The surface this binder covers is mostly helical. A patch of leucines, valine and phenylalanine, edged by charged side chains, lies beside a second stretch that includes a histidine and several acidic residues. It belongs to a type VI secretion system domain-containing protein from Pseudomonas viridiflava, and the sequence may be just one domain.

Target: TPFADPATRAWVAASVMPHLQTNSAPRKVEVADTQPAWEVALEAALPILRKDGLKAAVQLLKQGLQKAQGGRARFFWQFALARLCFVAKKYELAKAQLETLDQTLQESGLHAWEPDLALGVLHLLHSCCELLPQNHVVRERKEEIYRRLCHLGLEVVLE

The starting design is a 93-residue minibinder that meets this surface mainly with its first and fourth helices.

Starting design: SSEDEEEDKRVLKKSYSEVASMERKASEEIREAFRELRIRLRKYIDTPERKSLIKLIEQVSKVLRKMKKNGDKNAYAIYILGQMKLFLKFILQ

In silico complex, binder last:
């Protein structure tokens, strides 16, 4: 049954106890030895963005997103989409995507066990706020994000 | 266009400030690599040339490799450099 399945039990444990998922050797080895599929696709999207525009480049990444298995994989593909939008100078669009990712991090508790990813999302979100036309709403959000960067990345700030 | 070039410079000048901060905080083993990155970034901002851009991208990659090899845990810096590399590679297109 799906409930007795070891993979299901591991997923439940990972969801309930996020700090049990380490910067595991398998994921570290994958990063060190091979380039992740989302990164390959993001780099391949750059000439498409130049030649054919953002809509075409986004379709390449959306194909990978549709094939991604699991919440973590889908998160990485969604982050790649936001990064592409940022490169295209579509800061409002990138910000909207990053706000959704930030909400996902908070709701899942993923920031507690994937601090590197959380910091990356928040940094790019902060950059979007800095590059958008400034008003009270944008400045307030920027300061809120900065406070969260400090909270999550205390070692980065202190060093 | 002139507007695109000005926006690129805004992004790169912000990146310059971030690289300078990373250089000041870097371990001795990688500080020289960050310094070279900062110098090449300034050079490109001041005088945009394709040759300079290619060498700048190479230097970003070198810093990232050194950080991974040394087991550097500064994930914040890794993500900043990764985004900068992506942006620079797009400019190269």
């Amino acid at each position: 049954t799906p409930f007795a399945d070891p993979a299901t039990r591991a997923w439940v444990a990972a969801s309930v106890m996020p700090h049990l998922q380490t910067n595991s050797a398998p994921r570290k080895v994958e990063v060190a030895d091979t380039q992740p599929a989302w990164e390959v696709a993001l780099e391949a999207a750059l000439p498409i963005l130049r030649k054919d525009g953002l809509k075409a480049a986004v379709q390449l990444l959306k194909q990978g997103l549709q094939k991604a298995q699991g919440g973590r994989a889908r998160f990485f593909w969604q982050f790649a989409l936001a990064r592409l939008c940022f490169v295209a100078k579509k800061y409002e669009l990138a910000k909207a995507q990053l706000e959704t990712l930030d909400q996902t991090l908070q709701e899942s508790g993923l920031h507690a066990w994937e601090p590197d990813l959380a910091l990356g999302v928040l940094h790019l979100l902060h950059s979007c706020c800095e590059l958008l036309p400034q008003n009270h709403v944008v400045r307030e959000r920027k300061e809120e994000i900065y406070r969260r960067l400090c909270h999550l990345g205390l070692e980065v700030v202190l060093e | 266009s002139s507007e695109d070039e000005e926006e690129d410079k805004r992004v790169l000048k912000k990146s310059y400030s971030e690289v300078a901060s990373m250089e000041r905080k870097a371990s001795e083993e990688i500080r020289e690599a960050f310094r070279e990155l900062r110098i090449r970034l300034r050079k490109y901002i001041d005088t945009p040339e394709r040759k300079s851009l290619i060498k700048l991208i190479e230097q970003v990659s070198k810093v990232l490799r050194k950080m991974k090899k040394n087991g550097d845990k500064n994930a914040y810096a890794i993500y900043i450099l990764g985004q900068m590399k992506l942006f620079l590679k797009f400019i190269l297109q």

Every structure and every effect on binding here is computed, not measured. Each trial makes two substitutions in the incumbent, the best design so far, and is compared with it.

## Trial 1: Ile80 and Phe90

Q: What happens when Ile80 goes to Val and Phe90 to Arg in the binder's fourth helix?

A: The variant ranks far lower. In the incumbent, Ile80 rests on the target's His123, while Phe90 nestles among the target's Leu46, Leu49, Arg50 and Val87. The variant cannot be placed reliably. A charge in that greasy patch is a plausible cause, though shortening Ile80 may contribute.

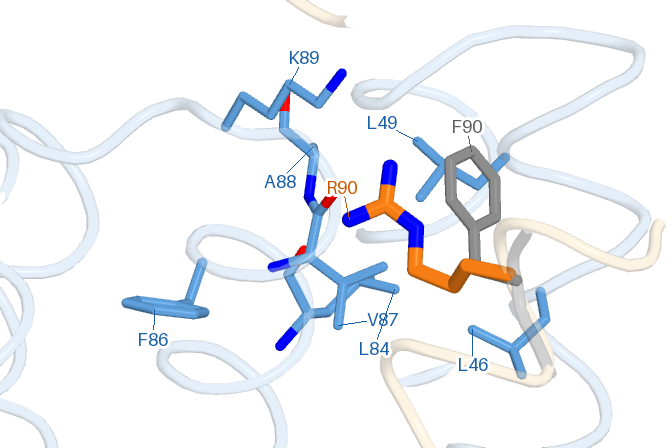
Phe90 to Arg, overlaid on the earlier pose near target Leu46, Leu49 and Val87, with the old side chain gray, the new orange and target residues blue. Each close-up shows one of several predicted models, with close polar atoms joined by dashes; only those that persist from model to model count as bonds in the text.

## Trial 2: Arg10 and Gln93

Q: How does the binder fare with Arg10 to Tyr in the first helix and Gln93 to Pro at its tail?

A: It underperforms in silico. Arg10 grazes the target's Glu130 and Leu131, whereas Tyr10 finds no lasting partner. Gln93 lies against the target's Leu46, Pro47 and Arg50, but the variant docks differently, with Pro93 only brushing target Gln69 and Gly70. Proline's rigid backbone may suit the original site poorly.

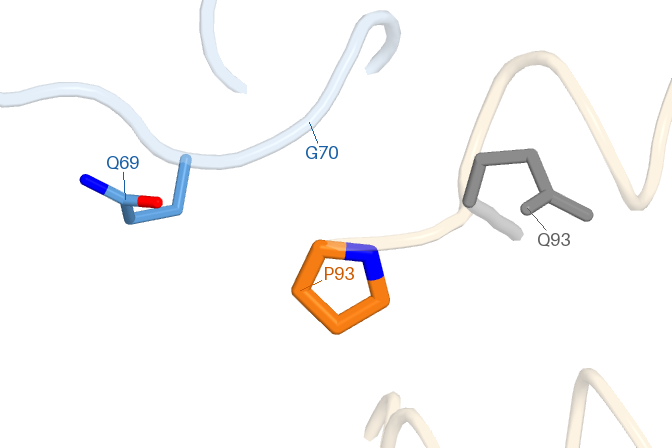
Gln93 to Pro near target Gln69 and Gly70, with the old binder overlaid on the new pose.

## Trial 3: Lys14 and Ile80

Q: What about Lys14 to Arg in the first helix, with Ile80 to Tyr in the fourth?

A: The predicted effect is strongly negative. Lys14 touches the target's Ser127 and forms a salt bridge with its Glu130, and Arg14 keeps neither contact. The binder shifts, and Tyr80 trades target His123 for Ala25, Pro26, Ala112 and Trp113, hydrogen-bonding to the last through the backbone. Binder Glu7, Glu18 and Tyr76 lose contacts too, so the new ones apparently fail to compensate.

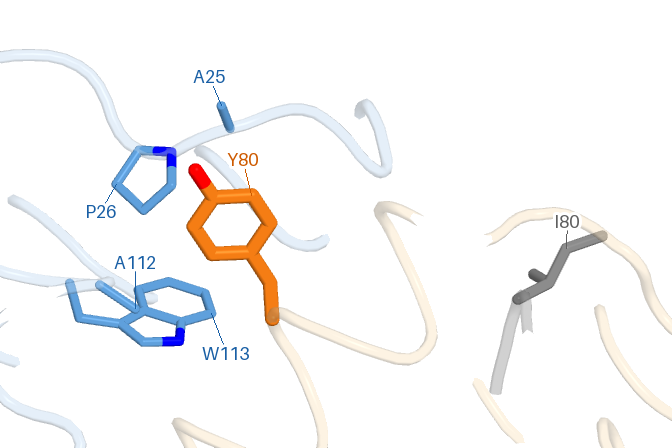
Ile80 to Tyr near target Ala25, Pro26, Ala112 and Trp113, with the old binder overlaid on the new pose.

## Trial 4: Lys25 and Lys89

Q: What follows from Lys25 to Val in the binder's first helix and Lys89 to Leu in its fourth?

A: By the model, binding becomes much less likely. Lys25 reaches the target's Glu159, and binder Lys89 makes a salt bridge with target Glu43. Neither replacement holds a contact, and the binder sits differently. Both acidic partners lose a positive neighbour, which may explain the drop.

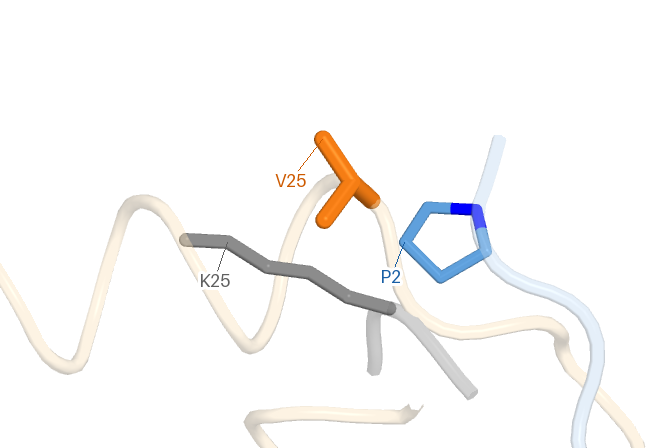
Lys25 to Val near target Pro2, with the old binder overlaid on the new pose.

## Trial 5: Lys69 and Gln83

Q: How do Lys69 to Glu in the binder's third helix and Gln83 to Glu in its fourth work out?

A: The variant ranks higher and becomes the incumbent, carrying both forward. Position 69 has no persistent target contact either way. Gln83 hydrogen-bonds to the target's Arg83 and leans on its Leu124, while Glu83 only skims those two and target Phe79. Binder Tyr79 and Leu86 also shed contacts, so packing does not explain the gain. A negative charge near the target's arginine might help, but neither substitution is tested alone.

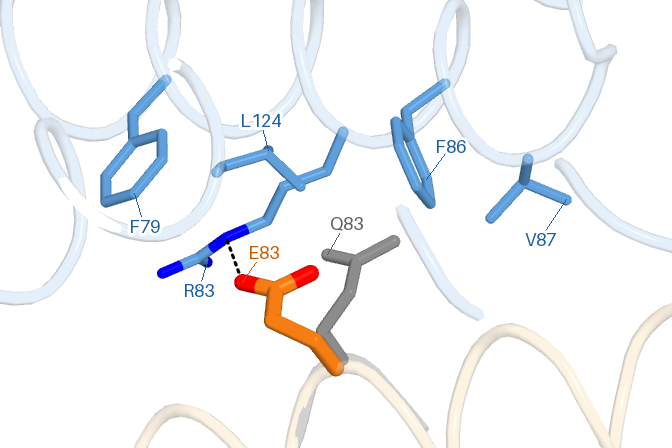
Gln83 to Glu beside target Phe79, Arg83 and Leu124.

## Trial 6: Asp4 and Gly82

Q: What comes of Asp4 to Glu in the first helix and Gly82 to Lys in the fourth?

A: The design ranks far lower. Asp4 now only grazes the target's Lys89, and Glu4 loses even that as the binder adopts another pose. Position 82 has no stable partner before or after. The contacts say little here, though a long lysine might crowd the space a glycine leaves.

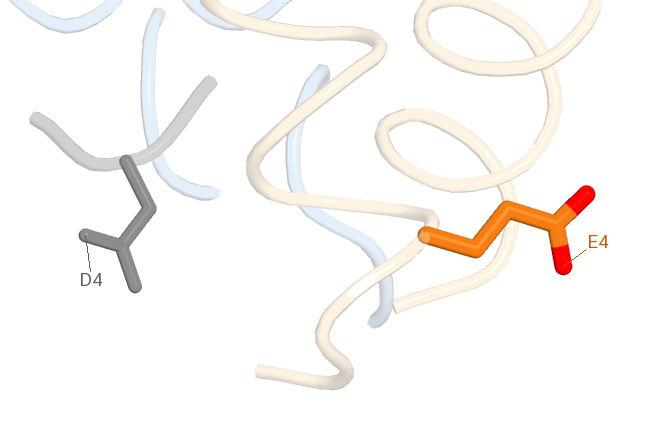
Asp4 to Glu, with the old binder overlaid on the new pose and no target residue close enough to draw.

## Trial 7: Glu83 and Leu86

Q: What if the binder's fourth helix takes Glu83 to Ile and Leu86 to Arg?

A: It underperforms badly in silico, with no dependable pose. The incumbent's Leu86 fits against the target's Leu42, Leu46 and Val87, an unwelcoming setting for a charge. Ile83 also removes the acid near target Arg83, so either change could be responsible.

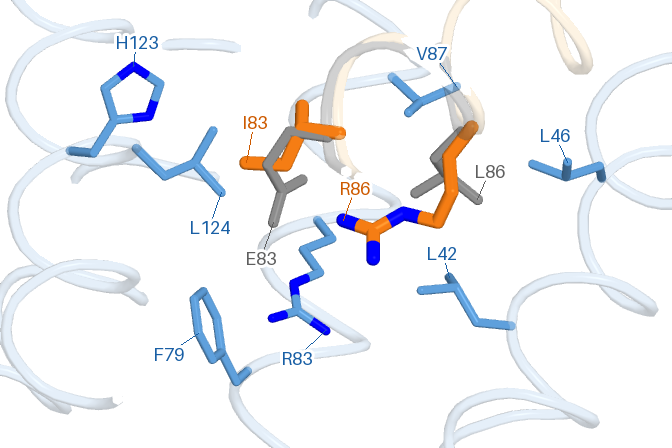
Leu86 to Arg and Glu83 to Ile, overlaid on the earlier pose near target Leu42, Leu46, Arg83 and Val87.

## Trial 8: Asp4 and Gln93

Q: At the binder's two ends, what do Asp4 to Lys and Gln93 to Val do?

A: Their predicted effect is negative. The pose shifts, and position 4 goes from brushing target Lys89 to holding a positive charge near target Arg50, where repulsion is possible. Val93 keeps target Leu46 but loses Pro47 and Arg50. Binder Lys25 gains target Glu155, while Lys14 loses a hydrogen bond to target Ser127.

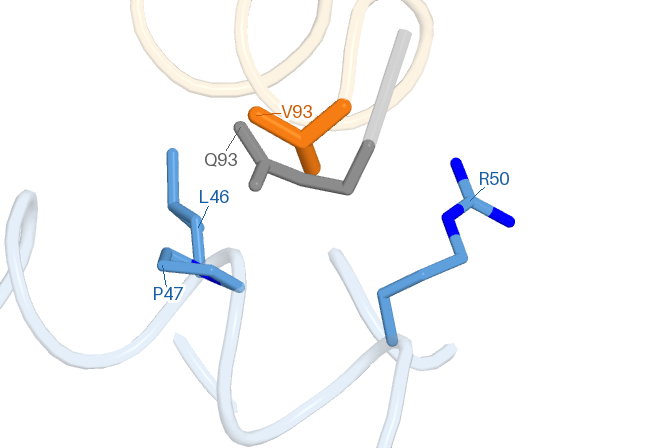
Gln93 to Val beside target Leu46, Pro47 and Arg50.

## Trial 9: Positions 83 and 86

Q: And Glu83 to Ile with Leu86 to Ile, both in the binder's fourth helix?

A: This variant is far less likely to bind, by the model, and has no trustworthy placement. Isoleucine is as greasy as leucine but branches nearer the backbone, so it may fit the target's Leu42, Leu46 and Val87 differently. Ile83 is shared with trial 7, making it a suspect, although position 86 changes both times.

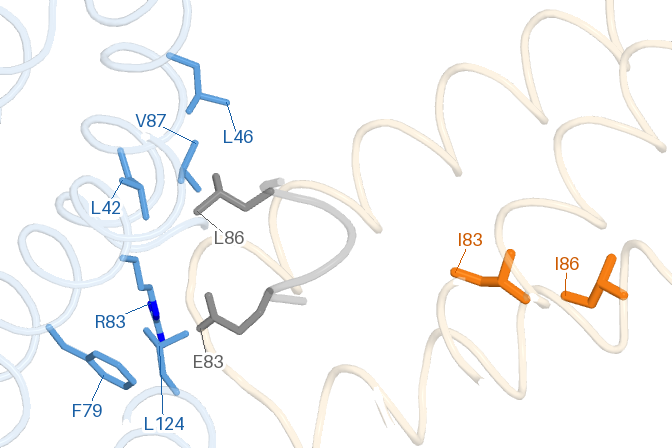
Leu86 to Ile and Glu83 to Ile, overlaid on the earlier pose near target Leu42, Leu46, Arg83 and Val87.

## Trial 10: Asp4 and Glu7

Q: How does the first helix take Asp4 to Arg and Glu7 to Met?

A: The rank is essentially unchanged, and the incumbent stays. Arg4 presses closer to the target's Lys89 than Asp4 does, despite their like charges. Met7 gives up Glu7's contact with that lysine and its hydrogen bond to target Tyr91, but lies against Tyr91 and target Leu131. Nonpolar packing may offset the polar losses.

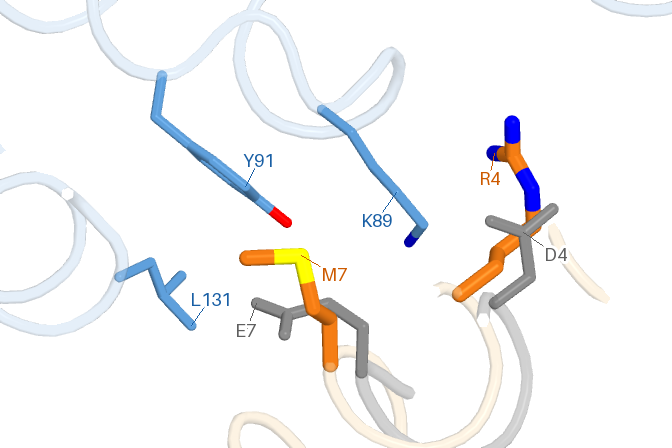
Glu7 to Met and Asp4 to Arg near target Lys89, Tyr91 and Leu131, with the old binder overlaid on the new pose.

## Trial 11: Leu86 and Phe90

Q: What is the effect of Leu86 to Trp and Phe90 to Tyr in the binder's fourth helix?

A: The pair ranks lower. Tyr90 preserves Phe90's contacts, including a backbone hydrogen bond with target Arg50. Trp86 keeps target Leu42 but leaves Leu46 and Val87 for Trp38, Glu39 and Arg83. The binder shifts, and its Arg10, Tyr79 and Phe87 each lose a contact, suggesting that tryptophan is too bulky here.

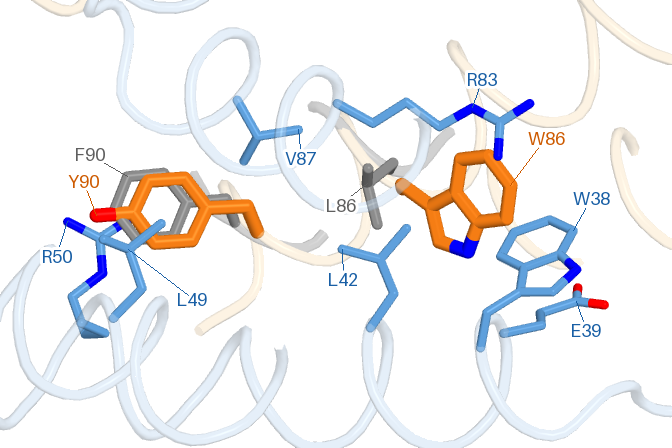
Leu86 to Trp and Phe90 to Tyr among target Trp38, Leu42, Leu49, Arg50 and Val87.

## Trial 12: Lys73 and Leu86

Q: Where do Lys73 to Leu, in a binder loop, and Leu86 to Met leave the design?

A: It underperforms the incumbent in silico. Lys73 has no regular partner, and Leu73 merely grazes target Leu20. Met86 holds the target's Leu42 and Leu46 but lets go of Val87. Although binder Val11 and Glu18 gain contacts, unbranched methionine may fill this patch less well than leucine.

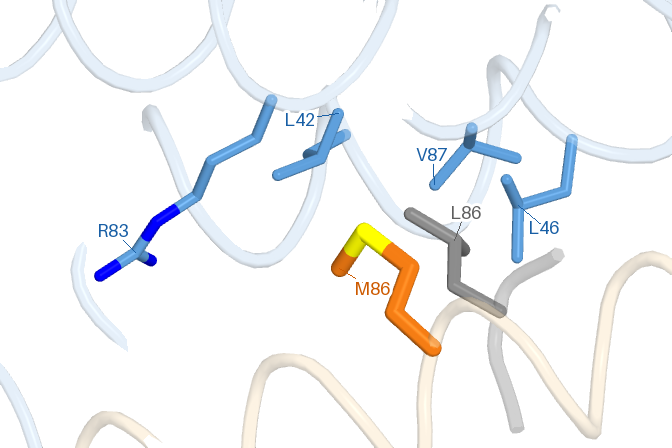
Leu86 to Met beside target Leu42, Leu46, Arg83 and Val87.

## Trial 13: Glu7 and Lys14

Q: What do Glu7 to Trp and Lys14 to Arg bring to the first helix?

A: The predicted effect is negative. Trp7 keeps target Lys89 and gains Leu131, but loses Tyr91 and its hydrogen bond. Arg14 retains the salt bridge with target Glu130 while losing Ser127. Met7 also lacks the tyrosine hydrogen bond without a drop in rank, so added bulk at either position seems a likelier cause.

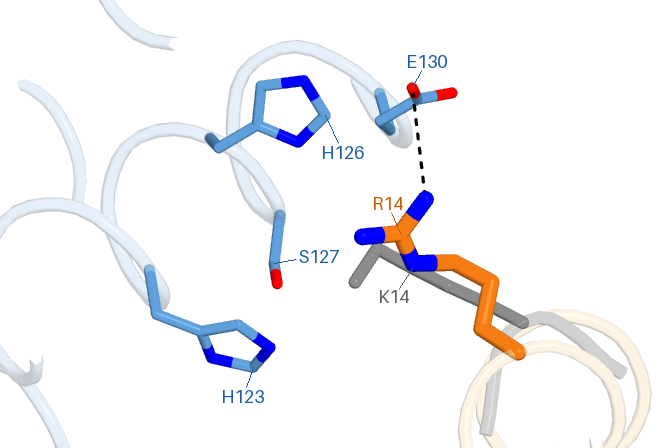
Lys14 to Arg near target His123, Ser127 and Glu130.

## Trial 14: Lys68 and Gln93

Q: How about Lys68 to Phe in the third helix and Gln93 to Trp at the tail?

A: The variant ranks far lower, and its position on the target is uncertain. Lys68 has no lasting target contact to lose. Gln93's place against the target's Leu46, Pro47 and Arg50 may not suit a large ring, though Phe68 could also disturb the binder itself.

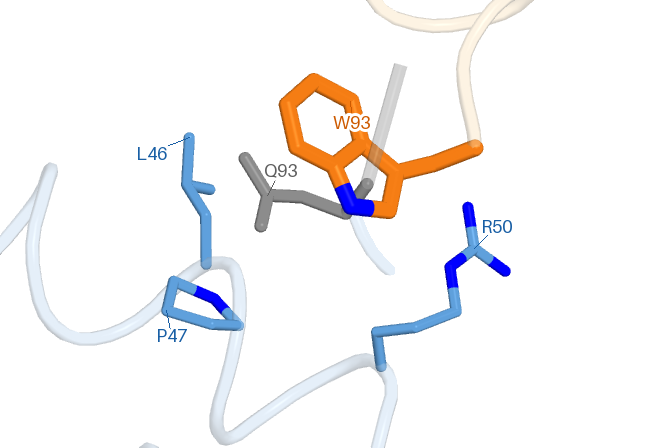
Gln93 to Trp, overlaid on the earlier pose near target Leu46, Pro47 and Arg50.

## Trial 15: Lys89 and Phe90

Q: What happens with the binder's Lys89 to Trp and Phe90 to Leu, neighbours in the fourth helix?

A: By the model, binding is much less likely, and no reliable pose emerges. Tryptophan cannot replace the lysine's salt bridge with target Glu43. Leucine offers less surface than phenylalanine to the target's Leu46, Leu49, Arg50 and Val87. Either loss could unsettle this end of the helix.

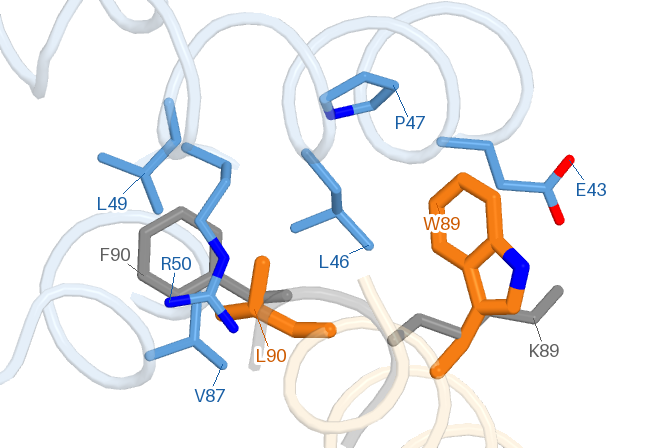
Phe90 to Leu and Lys89 to Trp near target Glu43, Leu46, Leu49, Arg50 and Val87.

## Trial 16: Lys14 and Ser15

Q: What results from Lys14 to Leu and Ser15 to Tyr in the first helix?

A: The variant outperforms the incumbent in silico and replaces it. Leu14 gives up the salt bridge with target Glu130 and the hydrogen bond to Ser127, lying instead against Glu130 and Leu131. Ser15 has no steady partner, whereas Tyr15 lightly touches target Phe86, which binder Val11 now meets too. A broader nonpolar contact may outweigh the lost polar bonds, though the credit cannot be divided.

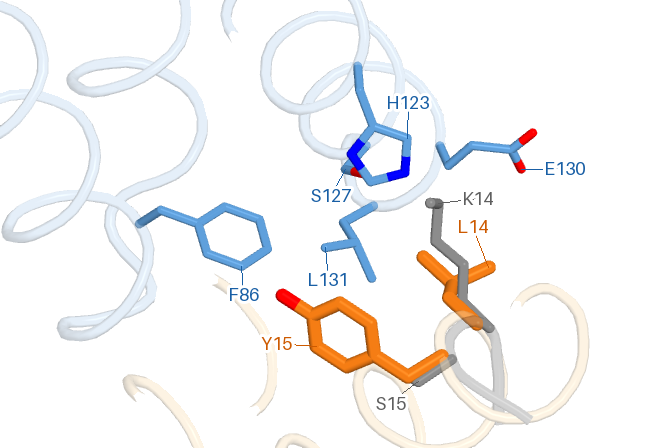
Lys14 to Leu and Ser15 to Tyr among target Phe86, Ser127, Glu130 and Leu131.

## The overall design

The best design carries Lys14 to Leu, Ser15 to Tyr, Lys69 to Glu and Gln83 to Glu. It ranks far higher than the start, and its predicted interface is confident.

Final design: SSEDEEEDKRVLKLYYSEVASMERKASEEIREAFRELRIRLRKYIDTPERKSLIKLIEQVSKVLRKMKENGDKNAYAIYILGEMKLFLKFILQ

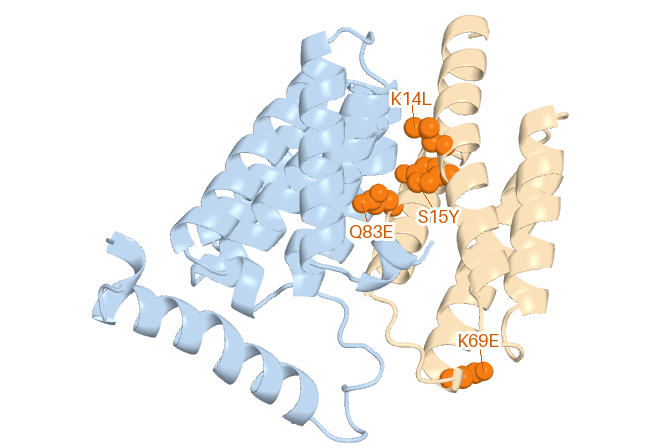
The whole final complex, with the target pale blue, the binder pale orange and the side chains that differ from the start as orange spheres.

## What this target wants

Because substitutions come in pairs, these preferences are inferences. The predictions favor leucine at binder position 86 and phenylalanine at 90, covering the target's Leu42, Leu46, Leu49 and Val87. Around them, they favor binder Lys89 facing target Glu43, Gln93 beside target Arg50, and Lys25 facing target Glu159.

Further along the fourth helix, the favored design has Ile80 against target His123 and Glu83 hydrogen-bonding to that histidine. Binder Tyr76 and Tyr79 cover the stretch around target Leu119 and Gly120, though neither is varied.

On the first helix, the predictions favor a nonpolar cluster of Val11, Leu14 and Tyr15 over the target's Phe86 and Leu131. Binder Glu7 and Asp8 meet target Tyr91 and Lys89, although positions 4 and 7 show some tolerance.

They disfavor variants that put charge in the greasy patch, reshape position 86, place isoleucine at 83 or arginine at 14, or replace the binder's Ile80, Lys89 or Gln93.